# Designing a nanobody against a LytTR domain

The target is a LytTR family DNA-binding domain-containing protein from Bacillales, possibly just one domain of it. The site lies mostly on strands, where leucines and a phenylalanine sit among glutamates and other polar residues.

Target sequence: MKVEEKSGKLIVKKRNKIILVNLNEIVYIERTGTNSVINTFVEEIPINITLKELENLLSEDFVRVHRSFIVNKLLLKELNTLNENTYEAVFSEEKTALVNRKLINLIW

Starting nanobody: DVQLQESGGGLVQAGGSLRLSCAASGSIDNFYIMGWWRQAPGKEREFVARILKNGTTFLADSVKGRFTISIDSAENTLALQMNRLKPEDTAVYYCFALDDQRYWGQGTQVTVSS

Computed backbone of the complex, before any changes:
């Protein structure tokens, strides 16, 4: 599987298909084990590269705010306090991520 | 690794009630968020409910007023009380938990007959 960015899209090349994802539709990317999952409001796209590798492909609107999450700061709706060090980042009822308090300034 | 195990599913007539439970292998107090999703055959998973560590709850519009999510710290379980069940509530219900990673249970079948 090969992932690259071109003209505001992530291009996910799998063996039998190519998936094109507009960067502006991505709400967050979540670490799952050794891999990552791209989240839009409507779908989840598993990819076999790390969040660290993805940071180099993504626009400045995407910020690594937790060891397990890169978020699109333009699509964030609200933050809910979980404890003194962690917030829930809400994009919809179905799409939530985590934000480390020490990294919250990267969102605004 | 965290393991989650659902229980309490089964067959129930429309209008009836079920209570689902989710047991965790570690302390449930370590999670920031726990909740329930469901998946009907041939459909995508859909959000049902979540509860935050501070006790705040969120429910999908389709289940508000009928379902209640809660944590029993003494029993180390997450619960979903489902009242006034409808045939459209038929699905496999999955428990989830989030600390630094998202964990899913194996699912429990709920079938609501008309």
């Amino acid at each position: 599987m090969k992932v690259e960015e071109k003209s505001g899209k992530l291009i996910v090349k799998k063996r039998n298909k190519i998936i094109l994802v507009n960067l502006n539709e991505i709400v967050y990317i979540e670490r799952t084990g050794t891999n990552s999952v791209i989240n839009t409001f409507v779908e989840e796209i598993p990819i076999n590269i790390t969040l660290k590798e993805l940071e180099n492909l993504l626009s400045e609107d995407f910020v690594r705010v937790h060891r397990s999450f890169i978020v699109n700061k333009l699509l964030l709706k609200e933050l809910n306090t979980l404890n003194e060090n962690t917030y829930e980042a809400v994009f919809s009822e179905e799409k939530t991520a985590l934000v480390n308090r020490k990294l919250i300034n990267l969102i605004w | 690794d965290v393991q989650l195990q659902e229980s309490g599913g089964g067959l129930v007539q429309a209008g009836g009630s079920l209570r689902l439970s989710c047991a965790a292998s570690g302390s449930i107090d370590n999670f920031y968020i726990m909740g329930w999703w469901r998946q009907a055959p041939g459909k995508e998973r859909e959000f049902v409910a979540r509860i935050l560590k501070n006790g705040t709850t969120f429910l999908a519009d389709s289940v508000k007023g009928r379902f209640t999510i809660s944590i029993d710290s003494a029993e180390n379980t997450l619960a979903l009380q489902m009242n006034r069940l409808k045939p459209e509530d038929t699905a496999v219900y999955y428990c989830f938990a989030l600390d630094d990673q998202r964990y899913w249970g194996q699912g429990t079948q709920v079938t609501v007959s008309s």

Numbering runs sequentially along each chain and follows no antibody scheme. All structures and binding outcomes here come from computation, with no laboratory measurement behind them.

In the starting model, binder Tyr32, Ile33 and Leu52 gather around target Leu82, and binder Leu98 meets the target's own Leu98. Binder Arg50, Asp100 and Arg102 form salt bridges with target Glu88, Arg67 and Glu30, respectively. Each design is made from, and compared with, the best so far, called the working design.

## 1. Arg50Gln/Phe58Tyr/Leu59Phe

What does Arg50Gln/Phe58Tyr/Leu59Phe, all in CDR2, do to the starting nanobody?

Result: The modelled interface deteriorates sharply, and the nanobody cannot be placed reliably. Binder Arg50 originally pairs with target Glu88 and hydrogen-bonds to the Glu93 backbone, while the other two positions only graze the target. Losing the charge is a plausible cause, though the substitutions are not separated.

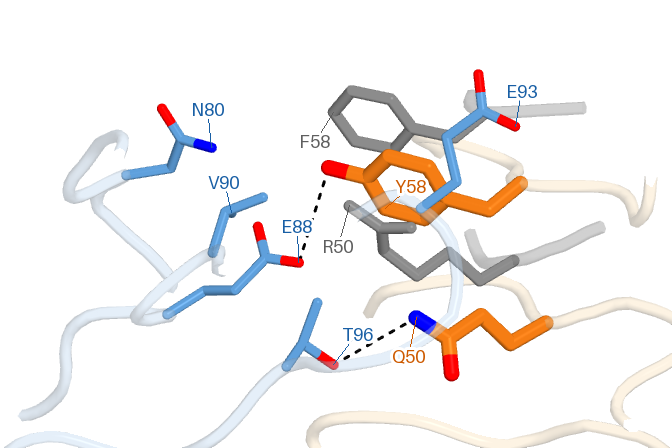
Arg50Gln and Phe58Tyr near target Asn80, Glu88 and Glu93, with old side chains gray, new ones orange and target residues blue. Each close-up shows one of several predicted models, with close polar atoms joined by dashes; the discussion ignores those that don't recur across predictions.

## 2. Tyr32Asn/Arg50Tyr/Phe58Lys

How does Tyr32Asn/Arg50Tyr/Phe58Lys, spanning CDR1 and CDR2, fare?

Result: Predicted affinity is far lower, with no dependable binding geometry. The binder gives up both the Tyr32 ring, which rests against target Leu82, Thr86 and Leu98, and the arginine facing target Glu88. Either loss could matter.

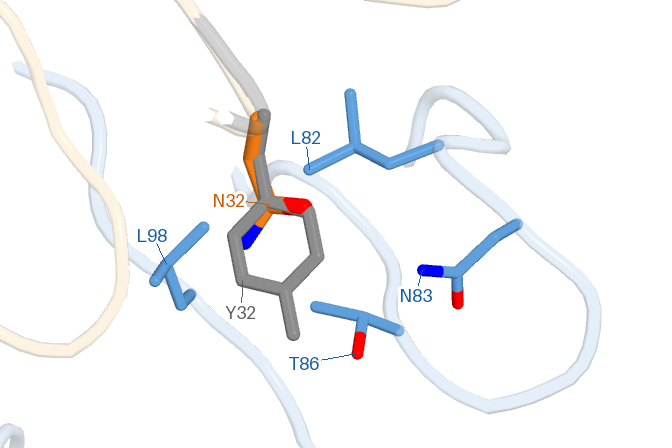
Tyr32Asn, laid onto the earlier design's pose, beside target Leu82, Thr86 and Leu98.

## 3. Arg102His

What follows when Arg102His puts a shorter, mostly neutral side chain into CDR3?

Result: Predicted affinity is about the same, and the starting nanobody remains the working design. The salt bridge to target Glu30 and the hydrogen bond to the Thr96 backbone disappear. Histidine instead hydrogen-bonds to Glu30 and lies against target Phe69, while binder Arg50 gains a salt bridge to target Glu93. Gains and losses appear to balance.

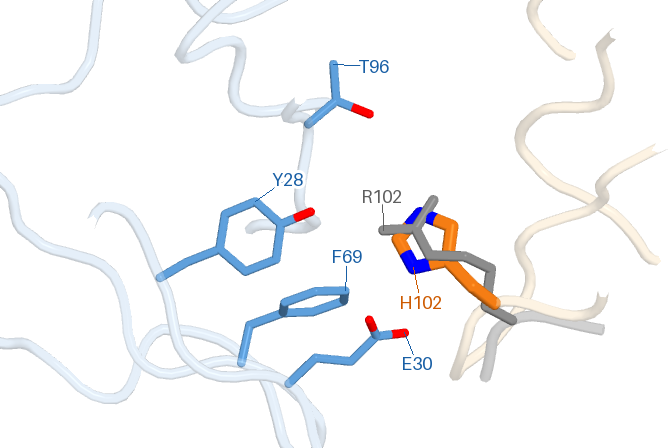
Arg102His with target Tyr28, Glu30, Phe69 and Thr96.

## 4. Leu98Met

Does Leu98Met, exchanging one nonpolar CDR3 residue for another, make a difference?

Result: The modelled interface improves, and Met98 enters the working design. Where leucine contacts only target Leu98, methionine also reaches target Phe69. Its longer, flexible, unbranched chain probably covers this hydrophobic patch more fully. The gain comes even though binder Arg50 loses its hydrogen bond to the target Glu93 backbone.

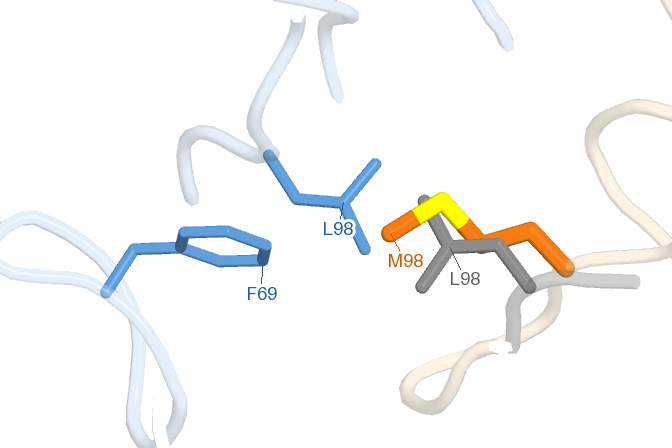
Binder Leu98Met beside target Phe69 and Leu98.

## 5. Ile33Arg/Asp100Asn

What happens when Ile33Arg/Asp100Asn adds a positive charge to CDR1 and removes a negative one from CDR3?

Result: Predicted affinity falls steeply, and the complex becomes uncertain. In the working design, binder Ile33 nestles against target Leu82 and Glu88, while binder Asp100 bonds with target His66, Arg67 and Ser68. Arginine may crowd the first site, and asparagine cannot keep the salt bridge at the second.

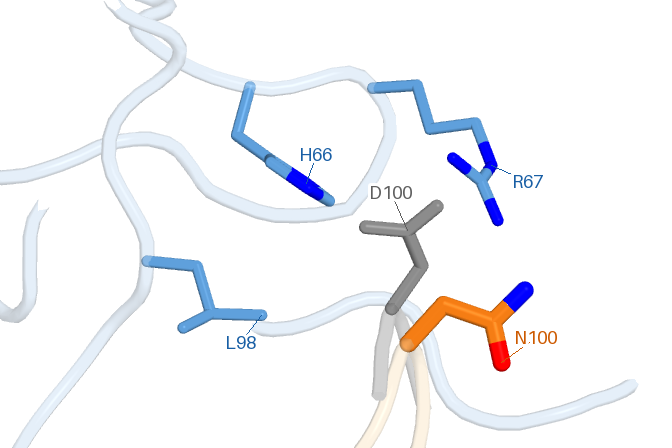
Asp100Asn near target His66, Arg67 and Leu98.

## 6. Met98Ile

How does isoleucine compare with methionine in CDR3, through Met98Ile?

Result: The modelled interface deteriorates greatly, leaving no trustworthy pose. Isoleucine is shorter and branches next to the backbone, so it may be unable to span target Phe69 and Leu98 as methionine does. All three residues tried here so far are hydrophobic, which suggests that shape decides among them.

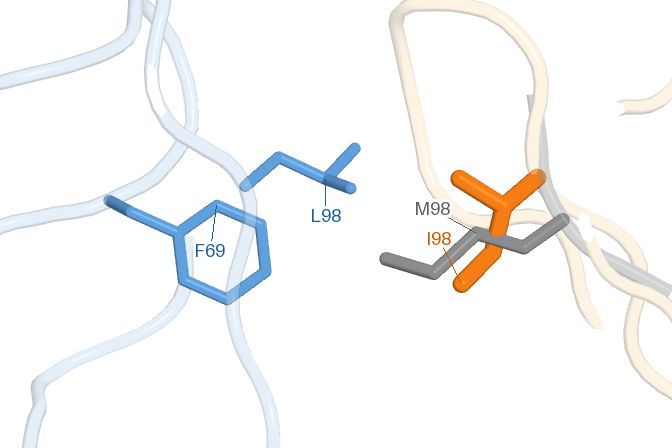
Binder Met98Ile with target Phe69 and Leu98.

## 7. Arg102Tyr

What does a large aromatic ring do in CDR3, introduced by Arg102Tyr?

Result: Predicted affinity is much lower, and no clear binding mode emerges. The working design's Arg102 pairs with target Glu30 and hydrogen-bonds to Tyr28 and the Thr96 backbone. Since histidine is tolerated in design 3, charge loss alone is an incomplete explanation. Tyrosine may be too bulky to fit among these polar partners.

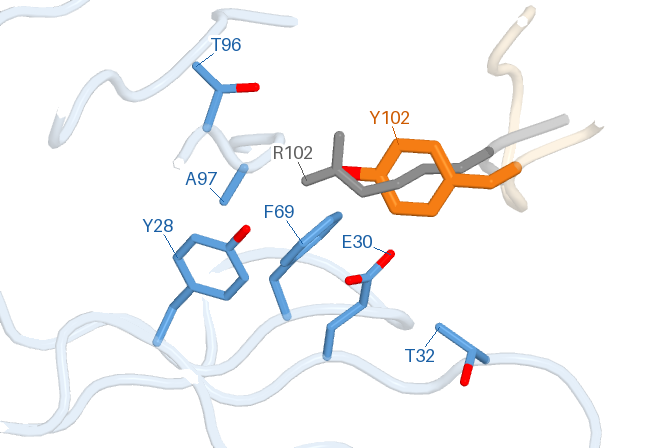
Arg102Tyr among target Tyr28, Glu30, Phe69 and Thr96.

## 8. Ile33Asn/Arg50Trp/Met98His

Where does Ile33Asn/Arg50Trp/Met98His, with a substitution in each CDR, lead?

Result: The modelled interface deteriorates severely, and the nanobody's position is unresolved. Polar residues replace the nonpolar ones facing target Leu82 and Phe69, and tryptophan cannot form a salt bridge with target Glu88. Any of these could contribute.

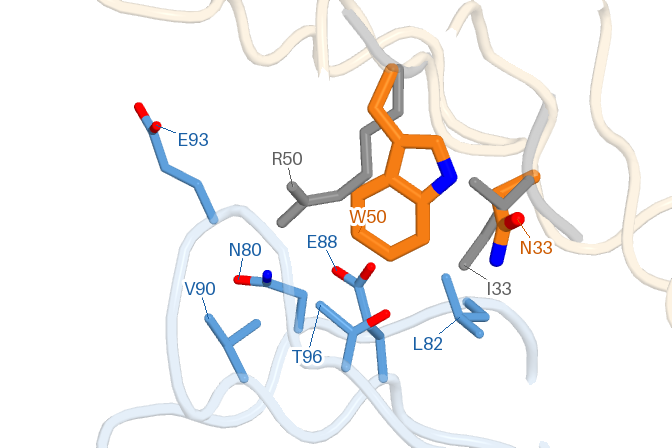
Arg50Trp and Ile33Asn, laid onto the earlier design's pose, near target Leu82, Glu88 and Glu93.

## 9. Tyr32His/Leu52Tyr/Arg102Lys

What is the effect of Tyr32His/Leu52Tyr/Arg102Lys, again across all three CDRs?

Result: Predicted affinity is far lower, without a reliable pose to inspect. Binder positions 32 and 52 both border target Leu82, so the fit there may suffer. Lysine keeps the charge at binder position 102 but lacks arginine's broad hydrogen-bonding group. Its share of the loss is unknown.

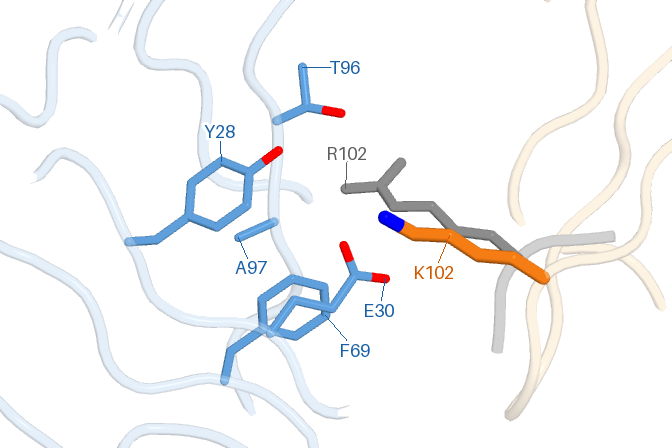
Arg102Lys, laid onto the earlier design's pose, with target Tyr28, Glu30 and Thr96.

## 10. Ile28Val/Phe58Tyr/Met98Ile

How do the chemically modest substitutions Ile28Val/Phe58Tyr/Met98Ile behave together?

Result: The modelled interface deteriorates markedly, and placement is again uncertain. In the working design, Ile28 in CDR1 has no lasting target contact, and Phe58 only brushes target Glu78 and Asn80. Met98Ile is the likeliest cause, because it produces a large loss by itself in design 6.

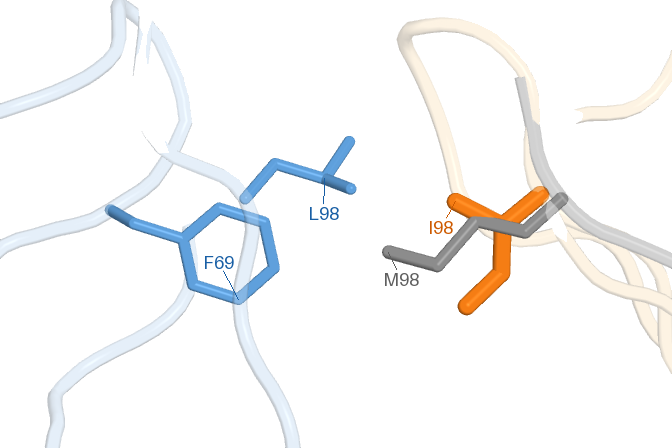
Binder Met98Ile next to target Phe69 and Leu98.

## 11. Leu59Met

What does methionine do in CDR2, as Leu59Met?

Result: Predicted affinity is essentially unchanged, so the working design keeps Leu59. Either side chain only skims target Glu93. Unlike binder position 98, this one seems to have no hydrophobic patch within reach.

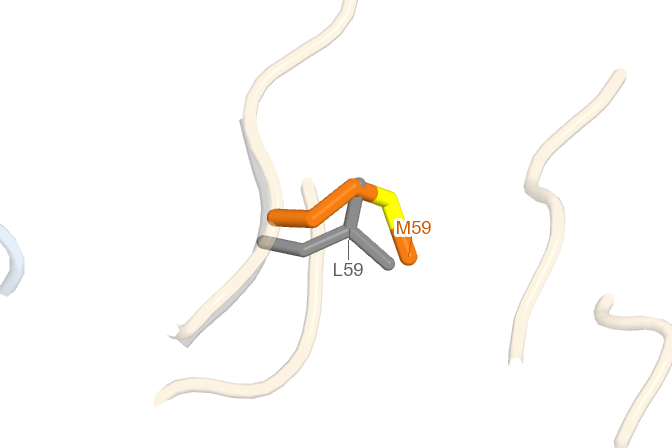
Leu59Met, with no target residue close enough to be drawn.

## 12. Tyr32Leu/Phe58Tyr

What comes of Tyr32Leu/Phe58Tyr, which removes a ring from CDR1 and adds a hydroxyl to CDR2?

Result: Predicted affinity is higher, and both substitutions are carried forward. Binder Leu32 keeps contact with target Leu82 and Thr86, though not with Leu98 in this model. Binder Tyr58 turns a glancing contact into a hydrogen bond with target Asn80. Either substitution may supply the gain, and the losses in designs 1 and 10 now look less likely to stem from Tyr58.

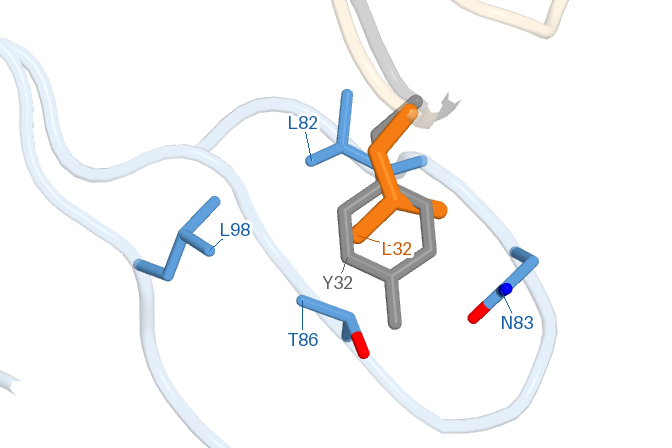
Tyr32Leu beside target Leu82, Asn83, Thr86 and Leu98.

## 13. Lys53Ile/Asp99Lys/Gln101Arg

How does the model respond to Lys53Ile/Asp99Lys/Gln101Arg, which makes CDR2 more hydrophobic and CDR3 more positive?

Result: The modelled interface improves, and all three join the working design. Binder Ile53 settles against target Leu82, which lysine hardly reaches, while binder position 99 stays marginal. There are apparent costs: binder Arg101 sits near the like-charged target Arg31, and binder Leu52 and Asp100 lose touch with target Asn80 and His66, respectively. Better burial of Leu82 may outweigh these, but no design isolates it.

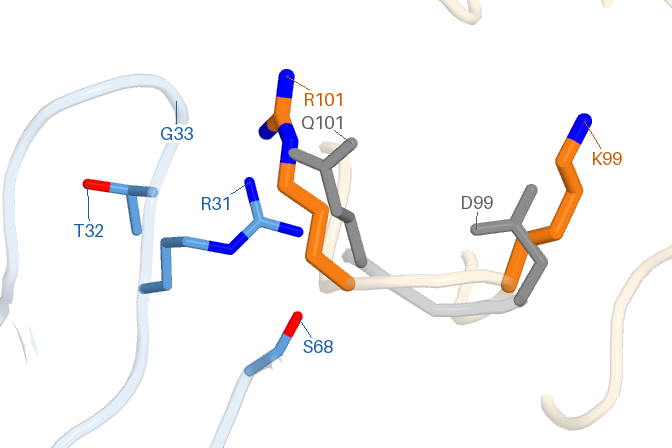
Gln101Arg and Asp99Lys with target Arg31, Thr32, Gly33 and Ser68.

## 14. Ile53Leu/Met98Tyr/Arg102Leu

What does Ile53Leu/Met98Tyr/Arg102Leu, in CDR2 and CDR3, bring?

Result: Predicted affinity drops heavily, and no convincing complex forms. Leucine at binder position 102 cannot reproduce arginine's polar bonds to target Tyr28, Glu30 and Thr96. A rigid tyrosine may also fit poorly against target Phe69 and Leu98. The effect of Ile53Leu cannot be separated from these.

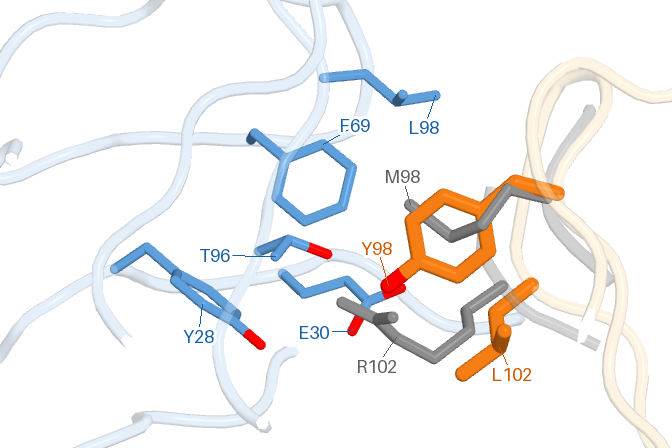
Met98Tyr and Arg102Leu near target Tyr28, Glu30, Phe69 and Leu98.

## 15. Leu32Ser/Tyr58Asp/Leu59Phe

How does Leu32Ser/Tyr58Asp/Leu59Phe, in CDR1 and CDR2, turn out?

Result: The modelled interface deteriorates sharply, with no settled pose. In the current working design, Leu32 touches target Leu82, Thr86 and Leu98, a surface that serine is probably too small and polar to cover. Aspartate may also fall short of target Asn80, which binder Tyr58 reaches.

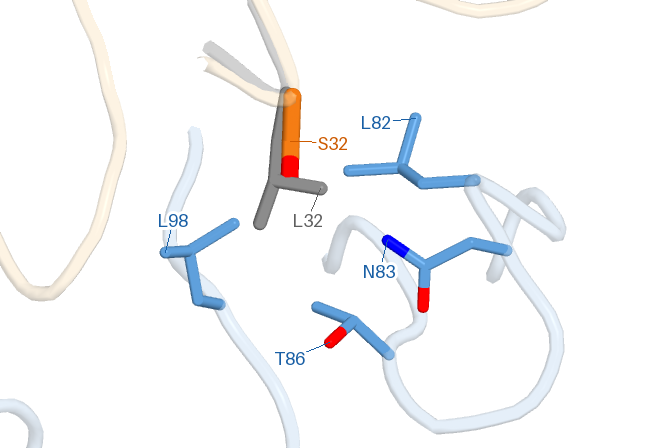
Leu32Ser with target Leu82, Thr86 and Leu98.

## 16. Asn30Asp

Does the negative charge that Asn30Asp adds to CDR1 matter?

Result: Predicted affinity holds about level, and the substitution is not kept. Neither residue makes a persistent contact with the target, which probably explains the indifference.

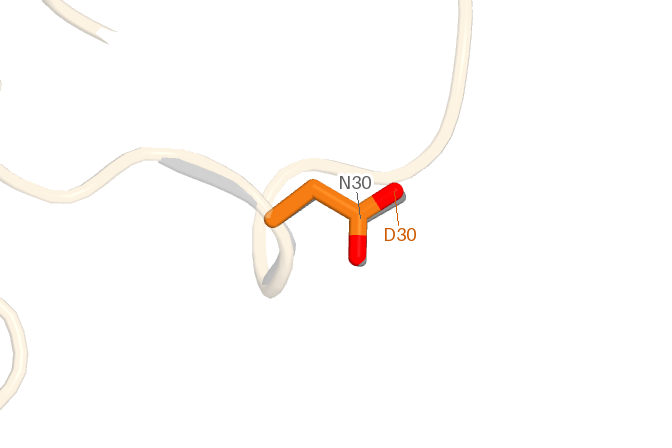
Asn30Asp, with no target residue near enough to appear.

## 17. Leu32Ile/Ile53Thr

What happens with Leu32Ile/Ile53Thr, which moves a branch in CDR1 and adds polarity to CDR2?

Result: Predicted affinity is much lower. Binder Ile32 retains leucine's partners, but Thr53 scarcely reaches target Leu82. Poorer cover of that leucine is a reasonable explanation, although the altered shape at position 32 may also count. Binder Arg101 no longer lies close to target Arg31, yet this does not rescue the design.

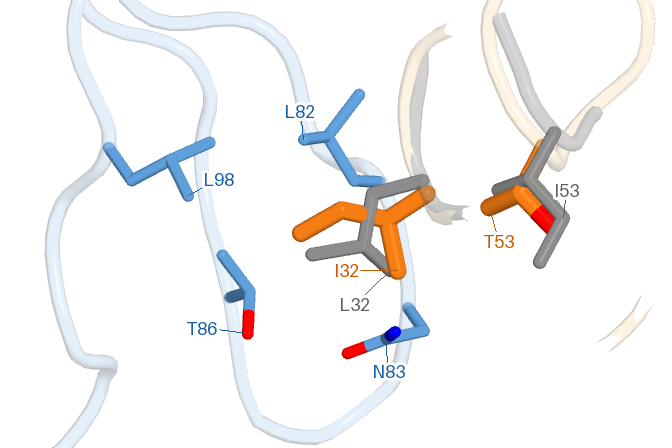
Leu32Ile and Ile53Thr beside target Leu82, Asn83, Thr86 and Leu98.

## 18. Leu52Lys

What does a positive charge in CDR2 do, supplied by Leu52Lys?

Result: The modelled interface deteriorates greatly. Lysine still touches target Leu82 and even gains a salt bridge with Glu88. However, binder Leu32 loses its contact with Leu82, and binder Tyr58 trades its hydrogen bond to target Asn80 for contact with Glu93. The new charge pair apparently fails to repay the disturbance around it.

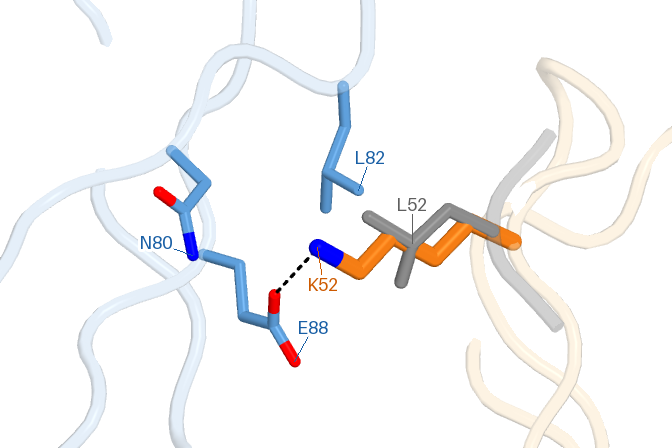
Leu52Lys with target Asn80, Leu82 and Glu88.

## 19. Leu32Ala/Leu59Ile/Asp100Arg

How does Leu32Ala/Leu59Ile/Asp100Arg, which includes a charge reversal in CDR3, compare?

Result: Predicted affinity is far lower. Binder Ala32 keeps only a faint contact with target Leu82, and position 59 remains peripheral. The working design's Asp100 pairs with target Arg31. Arginine loses that bridge and sits near the positive target Arg67, although the backbone hydrogen bond to Ser68 survives. Lost packing and charge repulsion may both contribute.

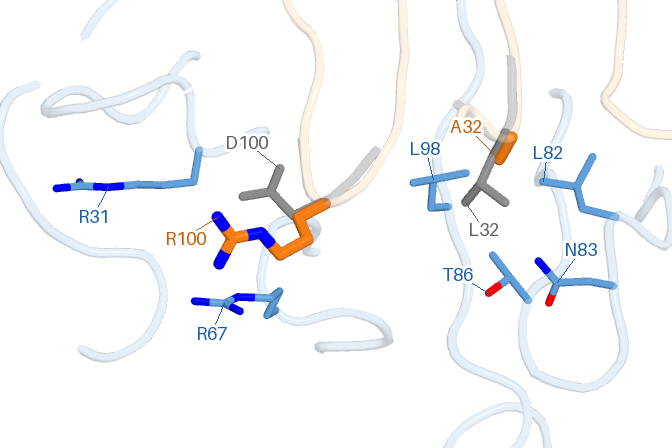
Asp100Arg and Leu32Ala with target Arg31, Arg67, Leu82 and Thr86.

## What this target wants from a binder

The best overall is design 13, carrying Tyr32Leu/Lys53Ile/Phe58Tyr/Leu98Met/Asp99Lys/Gln101Arg. Its predicted affinity is far higher than the starting nanobody's, and its interface is modelled with moderate confidence.

Final sequence: DVQLQESGGGLVQAGGSLRLSCAASGSIDNFLIMGWWRQAPGKEREFVARILINGTTYLADSVKGRFTISIDSAENTLALQMNRLKPEDTAVYYCFAMKDRRYWGQGTQVTVSS

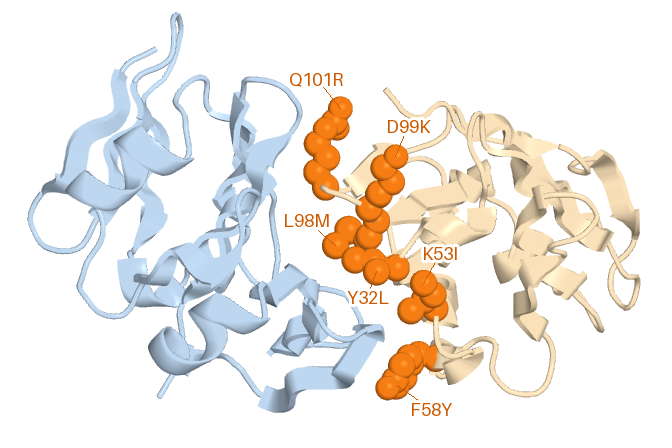
The final complex, with the target pale blue, the binder pale orange and side chains that differ from the start as orange spheres.

The predictions favor hydrophobic cover in two places. Binder Leu32, Ile33, Leu52 and Ile53 surround target Leu82, and binder Met98 spans target Phe69 and Leu98. The evidence is most direct at position 98, where single substitutions place flexible methionine above both leucine and isoleucine.

Around these patches, the models favor matched polar partners: binder Arg50 with target Glu88, Tyr58 with target Asn80, Asp100 with a target arginine, and Arg102 with target Glu30, Tyr28 and Thr96. Support for the first three comes only from combined substitutions, and histidine is a comparable alternative at 102 in the starting nanobody. Framework Trp37 and Phe47 also rest against target Glu94 but are never varied.

The predictions argue against lysine at binder position 52, isoleucine at 98 and tyrosine at 102. Less directly, they discourage small or polar residues around target Leu82 and the removal of the charges at binder positions 50 and 100. Mild substitutions at binder positions 30 and 59, which make little or no target contact, leave predicted affinity about where it is.